Biochemist: The target is a site-specific integrase from Enterobacterales, possibly just one domain, and the binder is a nanobody, numbered sequentially along its chain.

Target: KPPSPEALYLSGLSQTLRQYTTAYLEHLTATNHSPRTVEGYGERLRPFVTWCEERGLTQAAQVSLAVLEAYQRHLHGYRKADGKPLAQGGQLNRLTAIRMLFRWLL

Starting nanobody: QVQLVESGGGLVQSGDSLRLSCTASGRLSRFLWLGWYRQAPGKRRELVADIFGPDSTMYADSVKGRFTISRDNTKDTVYLQMNSLKPEDTAVYYCNAIEGGNGASYWGKGTQVTVSS

Predicted starting complex, target first:
């Protein structure tokens, strides 16, 4: 069961999104997920971490529900080089990966 | 402790190319997530490009098609090839590496890139 945000704060562990994302991907590797599966989670999580960092949101504790809702809107409005939006399934897969990261952390 | 040392920066003209290098004092293969960041005066540090594992790369929209990140584990070095440089690419460029296992994060001291118009 992942620790709560209060537990993470009270433990004195204050790691960045990049650090926790790396730890999560390592965890998936250590629990016998295939390299392809781990790569897929990395491809879904890294854009989120980057998007947050561009907005000054480097700490995991800064990712509120409002931040997640803003990212969901970002994904919905994103247009690929050919002008087409991301498929709904692709948007859901990216949001699911973020949910799984935070479920694991919390 | 691992040290990361960037090199290859300098003053160039718009349209020129530069290749930045980031050499690790230890084995580069220990790192799962390697990246190049940049920071211009008065702005927050931003990701330019990263590489996860051996070859999964991603780029900021502003540099796609112009910049290429790569790693050479035999030389313990991460590269950033920067083509078609623009004045807005002017910044201090930093290398970041995150180690597997303990999640330790290491930053270099940075290398200045200045692109004149």
């Amino acid at each position: 069961k992942p620790p709560s945000p209060e537990a993470l704060y009270l433990s004195g562990l204050s790691q960045t999104l990049r650090q926790y994302t790396t730890a999560y991907l390592e965890h998936l590797t250590a629990t016998n997920h295939s390299p392809r599966t781990v790569e897929g989670y990395g491809e879904r999580l890294r854009p989120f971490v980057t998007w947050c960092e561009e907005r000054g949101l480097t700490q995991a504790a800064q990712v509120s529900l409002a931040v997640l809702e803003a990212y969901q809107r970002h994904l919905h409005g994103y247009r690929k080089a050919d002008g087409k939006p991301l498929a709904q399934g692709g948007q859901l897969n990216r949001l699911t990966a973020i949910r799984m990261l935070f479920r694991w952390l919390l | 402790q691992v040290q990361l040392v960037e090199s290859g920066g300098g003053l160039v003209q718009s349209g020129d190319s530069l290749r930045l290098s980031c050499t690790a004092s230890g084995r580069l293969s220990r790192f799962l997530w390697l990246g190049w960041y940049r920071q211009a005066p008065g702005k927050r540090r931003e990701l330019v490009a990263d590489i996860f594992g051996p070859d999964s790369t991603m780029y900021a929209d502003s540099v796609k098609g112009r910049f290429t990140i790569s790693r050479d584990n035999t030389k313990d070095t991460v590269y950033l090839q920067m083509n078609s440089l623009k004045p807005e690419d002017t910044a201090v460029y930093y290398c970041n590496a995150i180690e597997g296992g303990n999640g330790a994060s290491y930053w270099g001291k940075g290398t200045q890139v200045t692109v004149s118009s």

Where does it sit?

Structural biologist: On a mostly helical surface. Its CDR1 and CDR3 lie near target Q19, T22 and E26, its CDR2 surrounds target R46, and its framework reaches target E53. All structures and binding changes here are model predictions rather than observations. Each trial edits the parent, meaning the best design so far.

Biochemist: Is F52->W + M58->Y, in CDR2, bad news for binding?

Structural biologist: No, predicted binding rises. W52 keeps the phenylalanine's contacts with target L25 and R46 and adds G42, while Y58 stays against R46 but leaves P47. Binder D50 also gains a salt bridge to target R18, and S56 a hydrogen bond to E43, though some peripheral packing goes. Broader aromatic faces may suit this patch, but neither edit can be credited alone. Both carry forward.

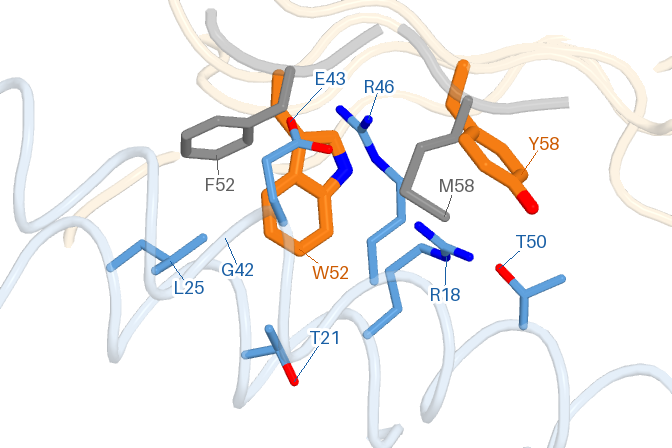
F52->W + M58->Y near target L25, G42 and R46, with old side chains gray, new ones orange and target residues blue. Each close-up shows one of several predicted models, with close polar atoms joined by dashes; the text counts only contacts that most of the models share.

Biochemist: If L32->F + S105->F were built, would it beat the parent?

Structural biologist: Probably not; it is predicted to fall far short, with no reliable placement. In the parent, CDR1's L32 rests against target T22 and E26, and CDR3's S105 against Q19. Either ring might be too bulky.

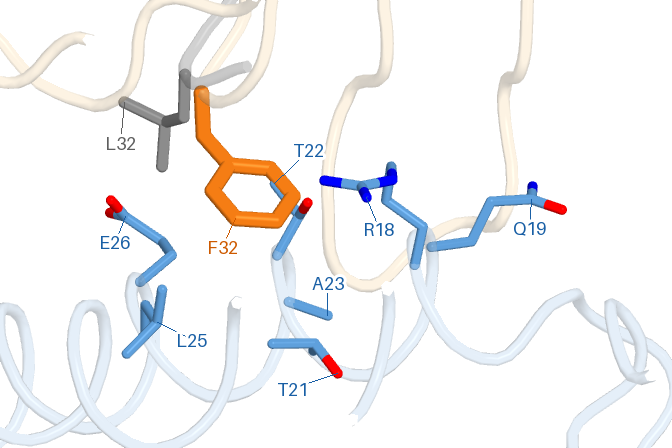
L32->F overlaid on the parent's pose, near target T22 and E26.

Biochemist: Would L32->N + D50->A tighten or loosen the grip?

Structural biologist: Loosen it sharply, the model says, leaving the pose uncertain. Asparagine makes a nonpolar contact polar, and alanine cannot form D50's salt bridges to target R18 and R46. I suspect the lost charge, but it isn't isolated.

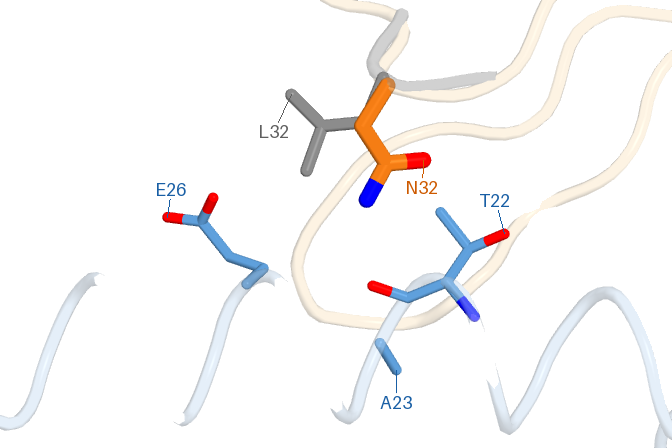
L32->N overlaid on the parent's pose, near target T22, A23 and E26.

Biochemist: Where does Y58->W + I98->Q stand relative to the parent?

Structural biologist: Far behind in predicted binding, without a dependable pose. The parent's I98, in CDR3, lies against target R18, Q19 and T22. Glutamine may cover their carbon atoms less well, or tryptophan may crowd target R46.

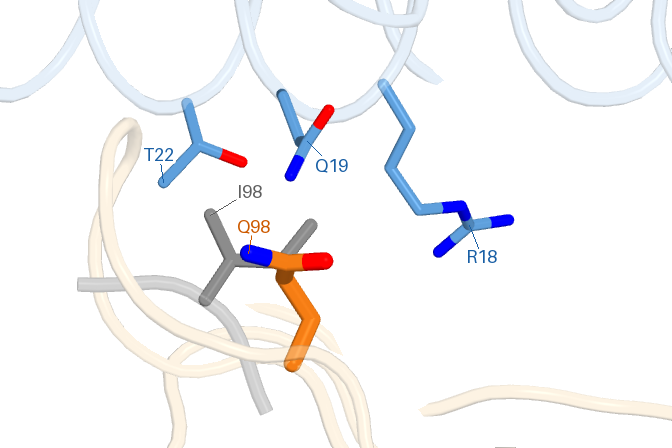
I98->Q beside target R18, Q19 and T22.

Biochemist: Does Y58->L + G101->R spell trouble?

Structural biologist: Yes, predicted binding suffers badly, and no clear pose emerges. Leucine removes the ring against target R46, while arginine replaces a flexible CDR3 glycine that only grazes target A23 and E26. Either could be responsible.

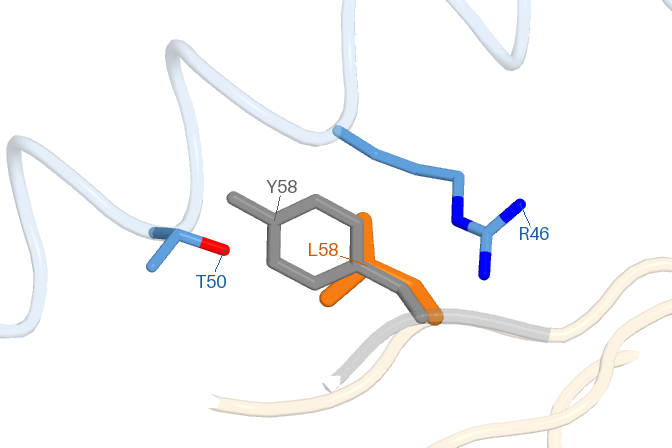
Y58->L beside target R46 and T50.

Biochemist: Would G103->I alone outdo the parent?

Structural biologist: Probably not; the prediction is far worse, with the docking unresolved. Binder G103 hydrogen-bonds to target Q19 through its backbone. A branched side chain restricts backbone angles, which this version of CDR3 may not accommodate.

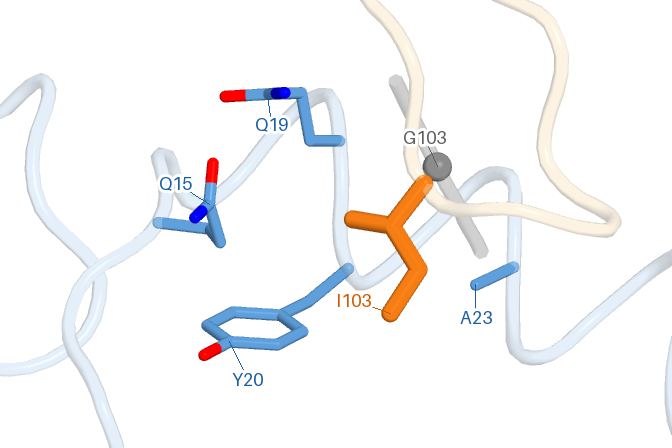
G103->I near target Q15, Q19, Y20 and A23.

Biochemist: Does W52->Y + S56->E make the hold tighter or looser?

Structural biologist: Much looser in the model, which cannot place it with confidence. Tyrosine offers less surface to target L25 and G42. Binder S56 hydrogen-bonds to target E43 and R46, and a glutamate there might be repelled by E43.

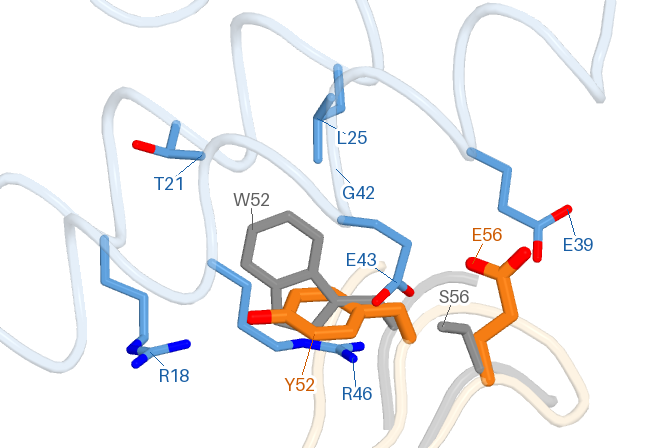
W52->Y + S56->E overlaid on the parent's pose, near target L25, E43 and R46.

Biochemist: How does G101->R + G103->I compare with the parent?

Structural biologist: It comes out ahead in predicted binding. I103 keeps the backbone hydrogen bond to target Q19 and now nestles against Q15, Q19, Y20 and A23. R101 only brushes target E26. Elsewhere, binder L32 reaches target L25, and W52 hydrogen-bonds to E43.

Biochemist: Yet both edits appeared in losing trials.

Structural biologist: Yes, and since G103->I loses alone, the benefit depends on having R101 too. Perhaps replacing both glycines reshapes the loop; the contacts don't settle it. The pair carries forward.

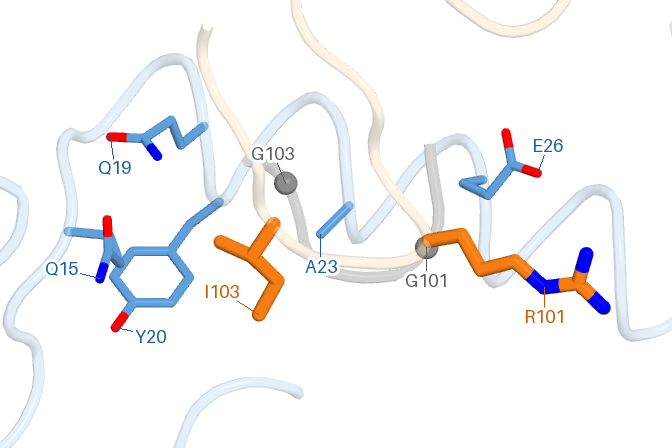
G101->R + G103->I near target Q15, Q19, Y20, A23 and E26.

Biochemist: Is T57->D + S105->L bad news?

Structural biologist: Yes, predicted binding drops steeply, and the placement is unreliable. CDR2's T57 bonds to target R46 through its backbone, so an acidic side chain need not help. Leucine, like phenylalanine earlier, may be too large for S105's spot beside target Q19.

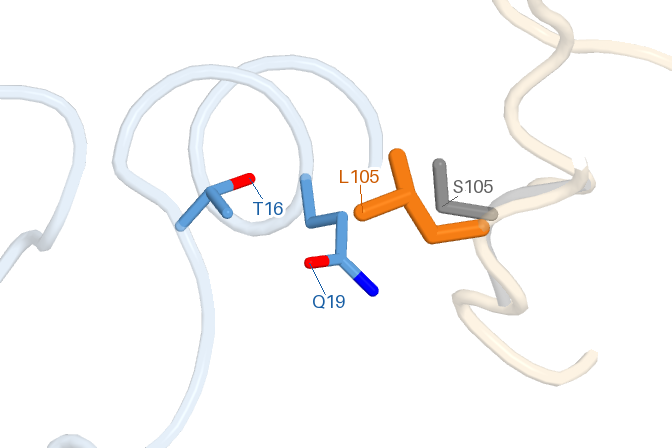
S105->L overlaid on the parent's pose, near target T16 and Q19.

Biochemist: Suppose Y58->P + S105->G were made. Would it win?

Structural biologist: Probably not; it trails far behind in the prediction, with no settled pose. The parent's Y58 now covers target R46 and T50. Proline removes that ring and could distort the strand, while glycine gives up the side chain touching target Q19.

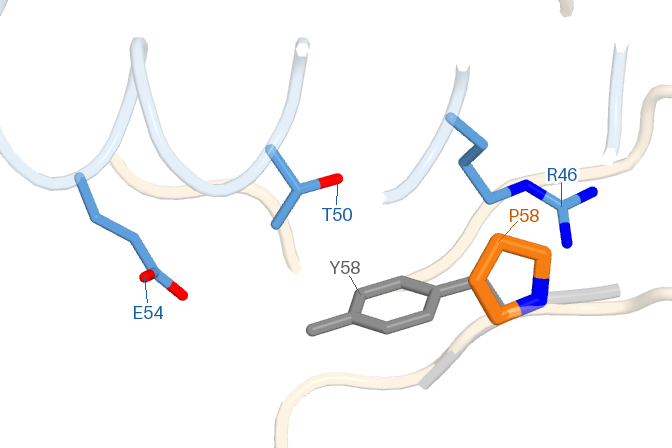
Y58->P overlaid on the parent's pose, near target R46, T50 and E54.

Biochemist: Would W52->N + I98->L strengthen or weaken the grip?

Structural biologist: Weaken it greatly, by prediction, and the pose becomes doubtful. In this parent, W52 spans target L25, V38, E39 and G42, more than asparagine could cover. Leucine's different branching might also fit less well against target R18, Q19 and T22.

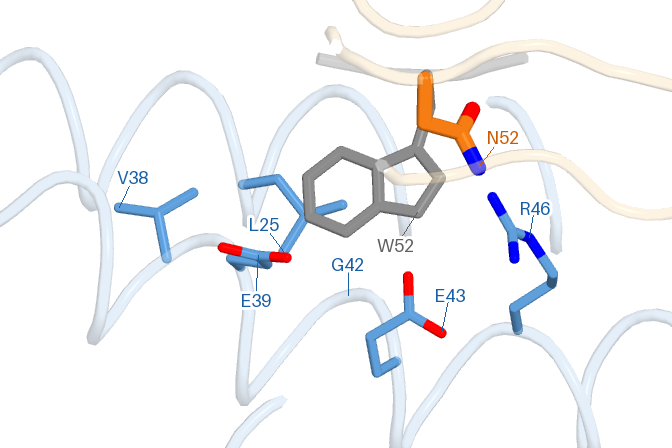
W52->N overlaid on the parent's pose, near target L25, V38, E39 and G42.

Biochemist: Where does G100->N + R101->E land?

Structural biologist: Far behind the parent in computed binding, without a trustworthy pose. Both CDR3 positions only skim target E26. Glutamate could bring like charges together, and losing the glycine could strain the loop.

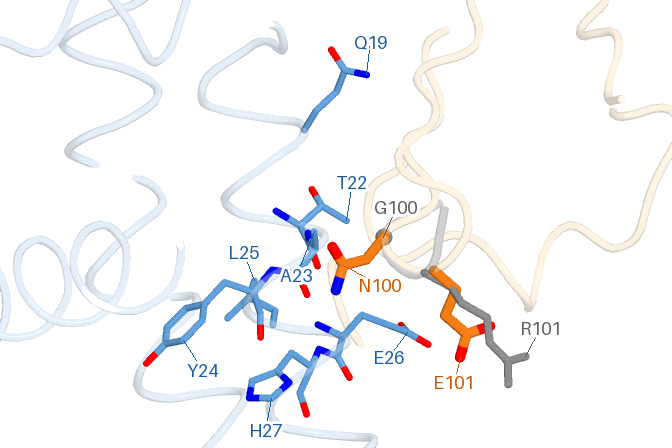
G100->N + R101->E overlaid on the parent's pose, near target T22, A23 and E26.

Biochemist: Does E99->D hurt?

Structural biologist: Yes, predicted binding suffers. Neither acid makes lasting contact with the target, yet binder W33 loses target T22 and R46, and W52 loses its bond to E43. The effect looks indirect, perhaps through CDR3's shape.

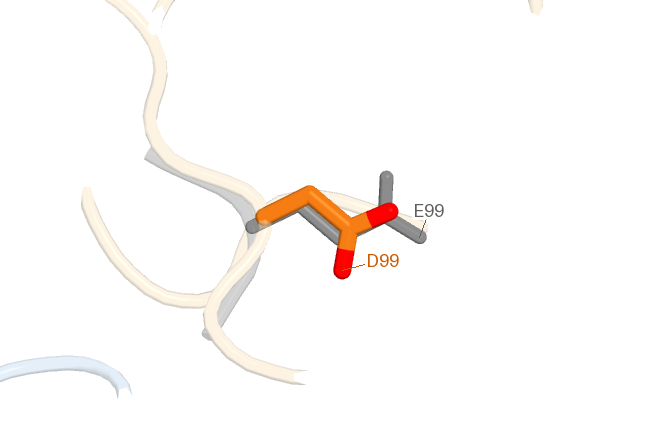
E99->D, with no target residue close enough to draw.

Biochemist: Would a nanobody with Y58->L + I103->L beat the parent?

Structural biologist: Probably not; it is predicted to fall short. L58 keeps target R46 but trades T50 for P47. L103 retains Q19 and Y20 but loses Q15 and A23, and binder W52's bond to E43 goes too. Isoleucine seems to fill its patch better, though the edits aren't separated.

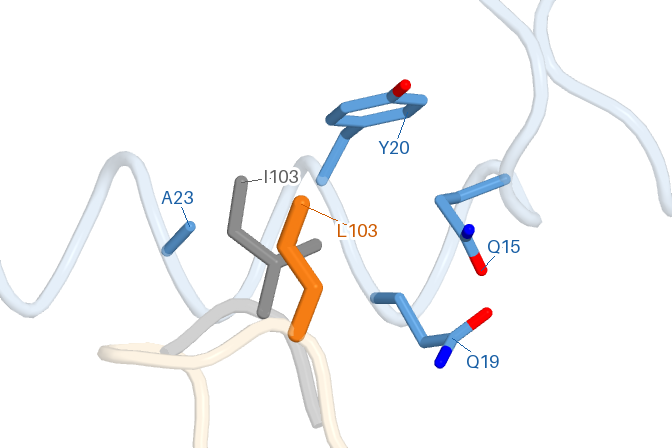
I103->L near target Q15, Q19, Y20 and A23.

Biochemist: Tighter or looser with L32->Y + W52->R?

Structural biologist: Far looser, the model suggests, with no convincing placement. Tyrosine adds bulk where L32 meets target T22, L25 and E26. Arginine replaces W52's broad ring with a positive charge near target R46, which may be unwelcome despite the nearby glutamates.

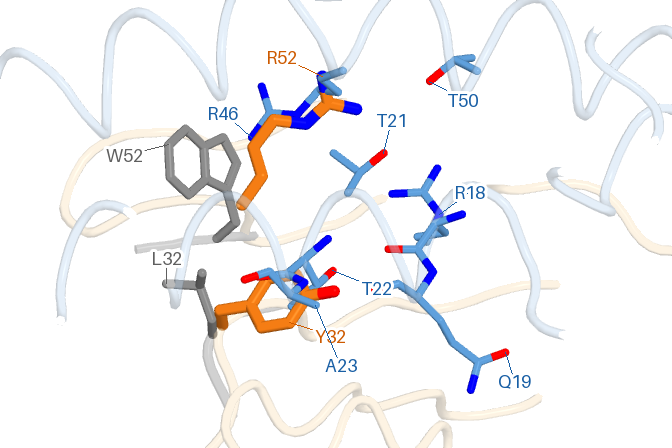
L32->Y + W52->R overlaid on the parent's pose, near target T22 and R46.

Biochemist: Where does N102->T stand against the parent?

Structural biologist: Ahead in predicted binding, so it carries forward. Neither residue at this CDR3 position holds a steady target contact. Binder W33 even loses target R46, and W52 and S56 lose their bonds to E43. The contacts don't explain the gain; threonine might favor a useful loop shape.

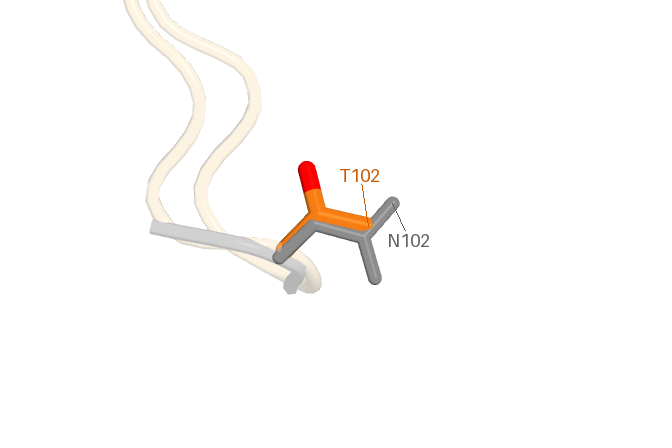
N102->T, with no target residue near enough to show.

Biochemist: Is S56->A bad for binding?

Structural biologist: Yes, predicted binding falls. Serine hydrogen-bonds to target R46, whereas alanine hardly reaches it. This edit removes only a hydroxyl, so that bond probably matters.

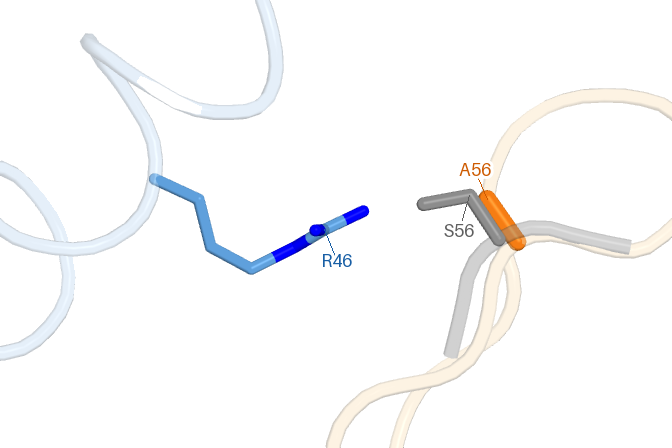
S56->A beside target R46.

Biochemist: If L32->G + T57->A were built, would it beat the parent?

Structural biologist: Probably not; they are predicted to be about even. G32 gives up leucine's packing against target T22, L25 and E26, but the backbones of binder G32, G100 and R101 now hydrogen-bond to E26, perhaps compensating. Binder W52 loses target V38, and I103 loses A23. Position 57 only grazes target R46 either way. The parent stays.

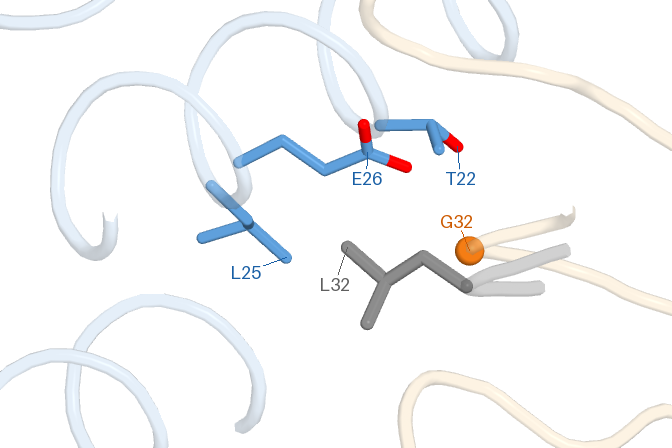
L32->G near target T22, L25 and E26.

Biochemist: Which design is best overall?

Structural biologist: The one with F52->W + M58->Y + G101->R + N102->T + G103->I. Its predicted binding is far better than the starting nanobody's, though the modelled interface is only moderately confident.

Best design: QVQLVESGGGLVQSGDSLRLSCTASGRLSRFLWLGWYRQAPGKRRELVADIWGPDSTYYADSVKGRFTISRDNTKDTVYLQMNSLKPEDTAVYYCNAIEGRTIASYWGKGTQVTVSS

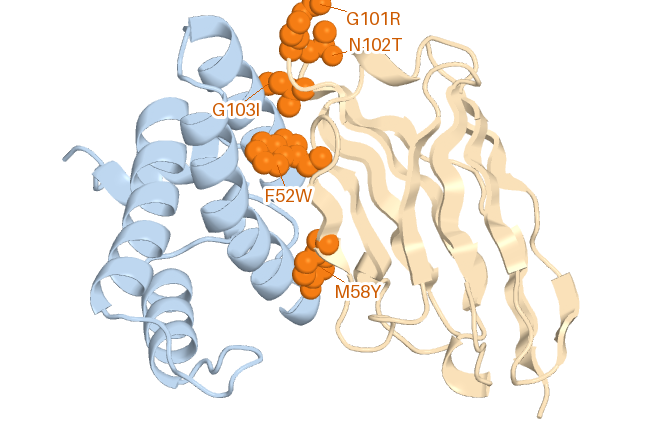
The final complex, with the target pale blue, the binder pale orange and side chains changed from the start as orange spheres.

Biochemist: So what does this target want from a binder?

Structural biologist: In CDR2, the predictions favor acidic D50 between target R18 and R46, the S56 hydroxyl bonding to R46, and aromatic faces: W52 across target L25, V38 and G42, and Y58 against R46 and T50. Binder W33 and Y37 support these at target R18 and E53.

In CDR3, they favor branched, nonpolar I98 and I103 around target Q19, with I103 accompanied by R101. E99 and T102 are preferred despite making no steady contact. Binder position 32 takes leucine, or glycine alongside A57.

They argue against removing the S56 hydroxyl, shortening E99, or introducing I103 alone. More tentatively, since these edits came in pairs, avoid rings at binder 32, bulk at 105, acids at 56 or 101, and replacing D50, W52, Y58 or I98.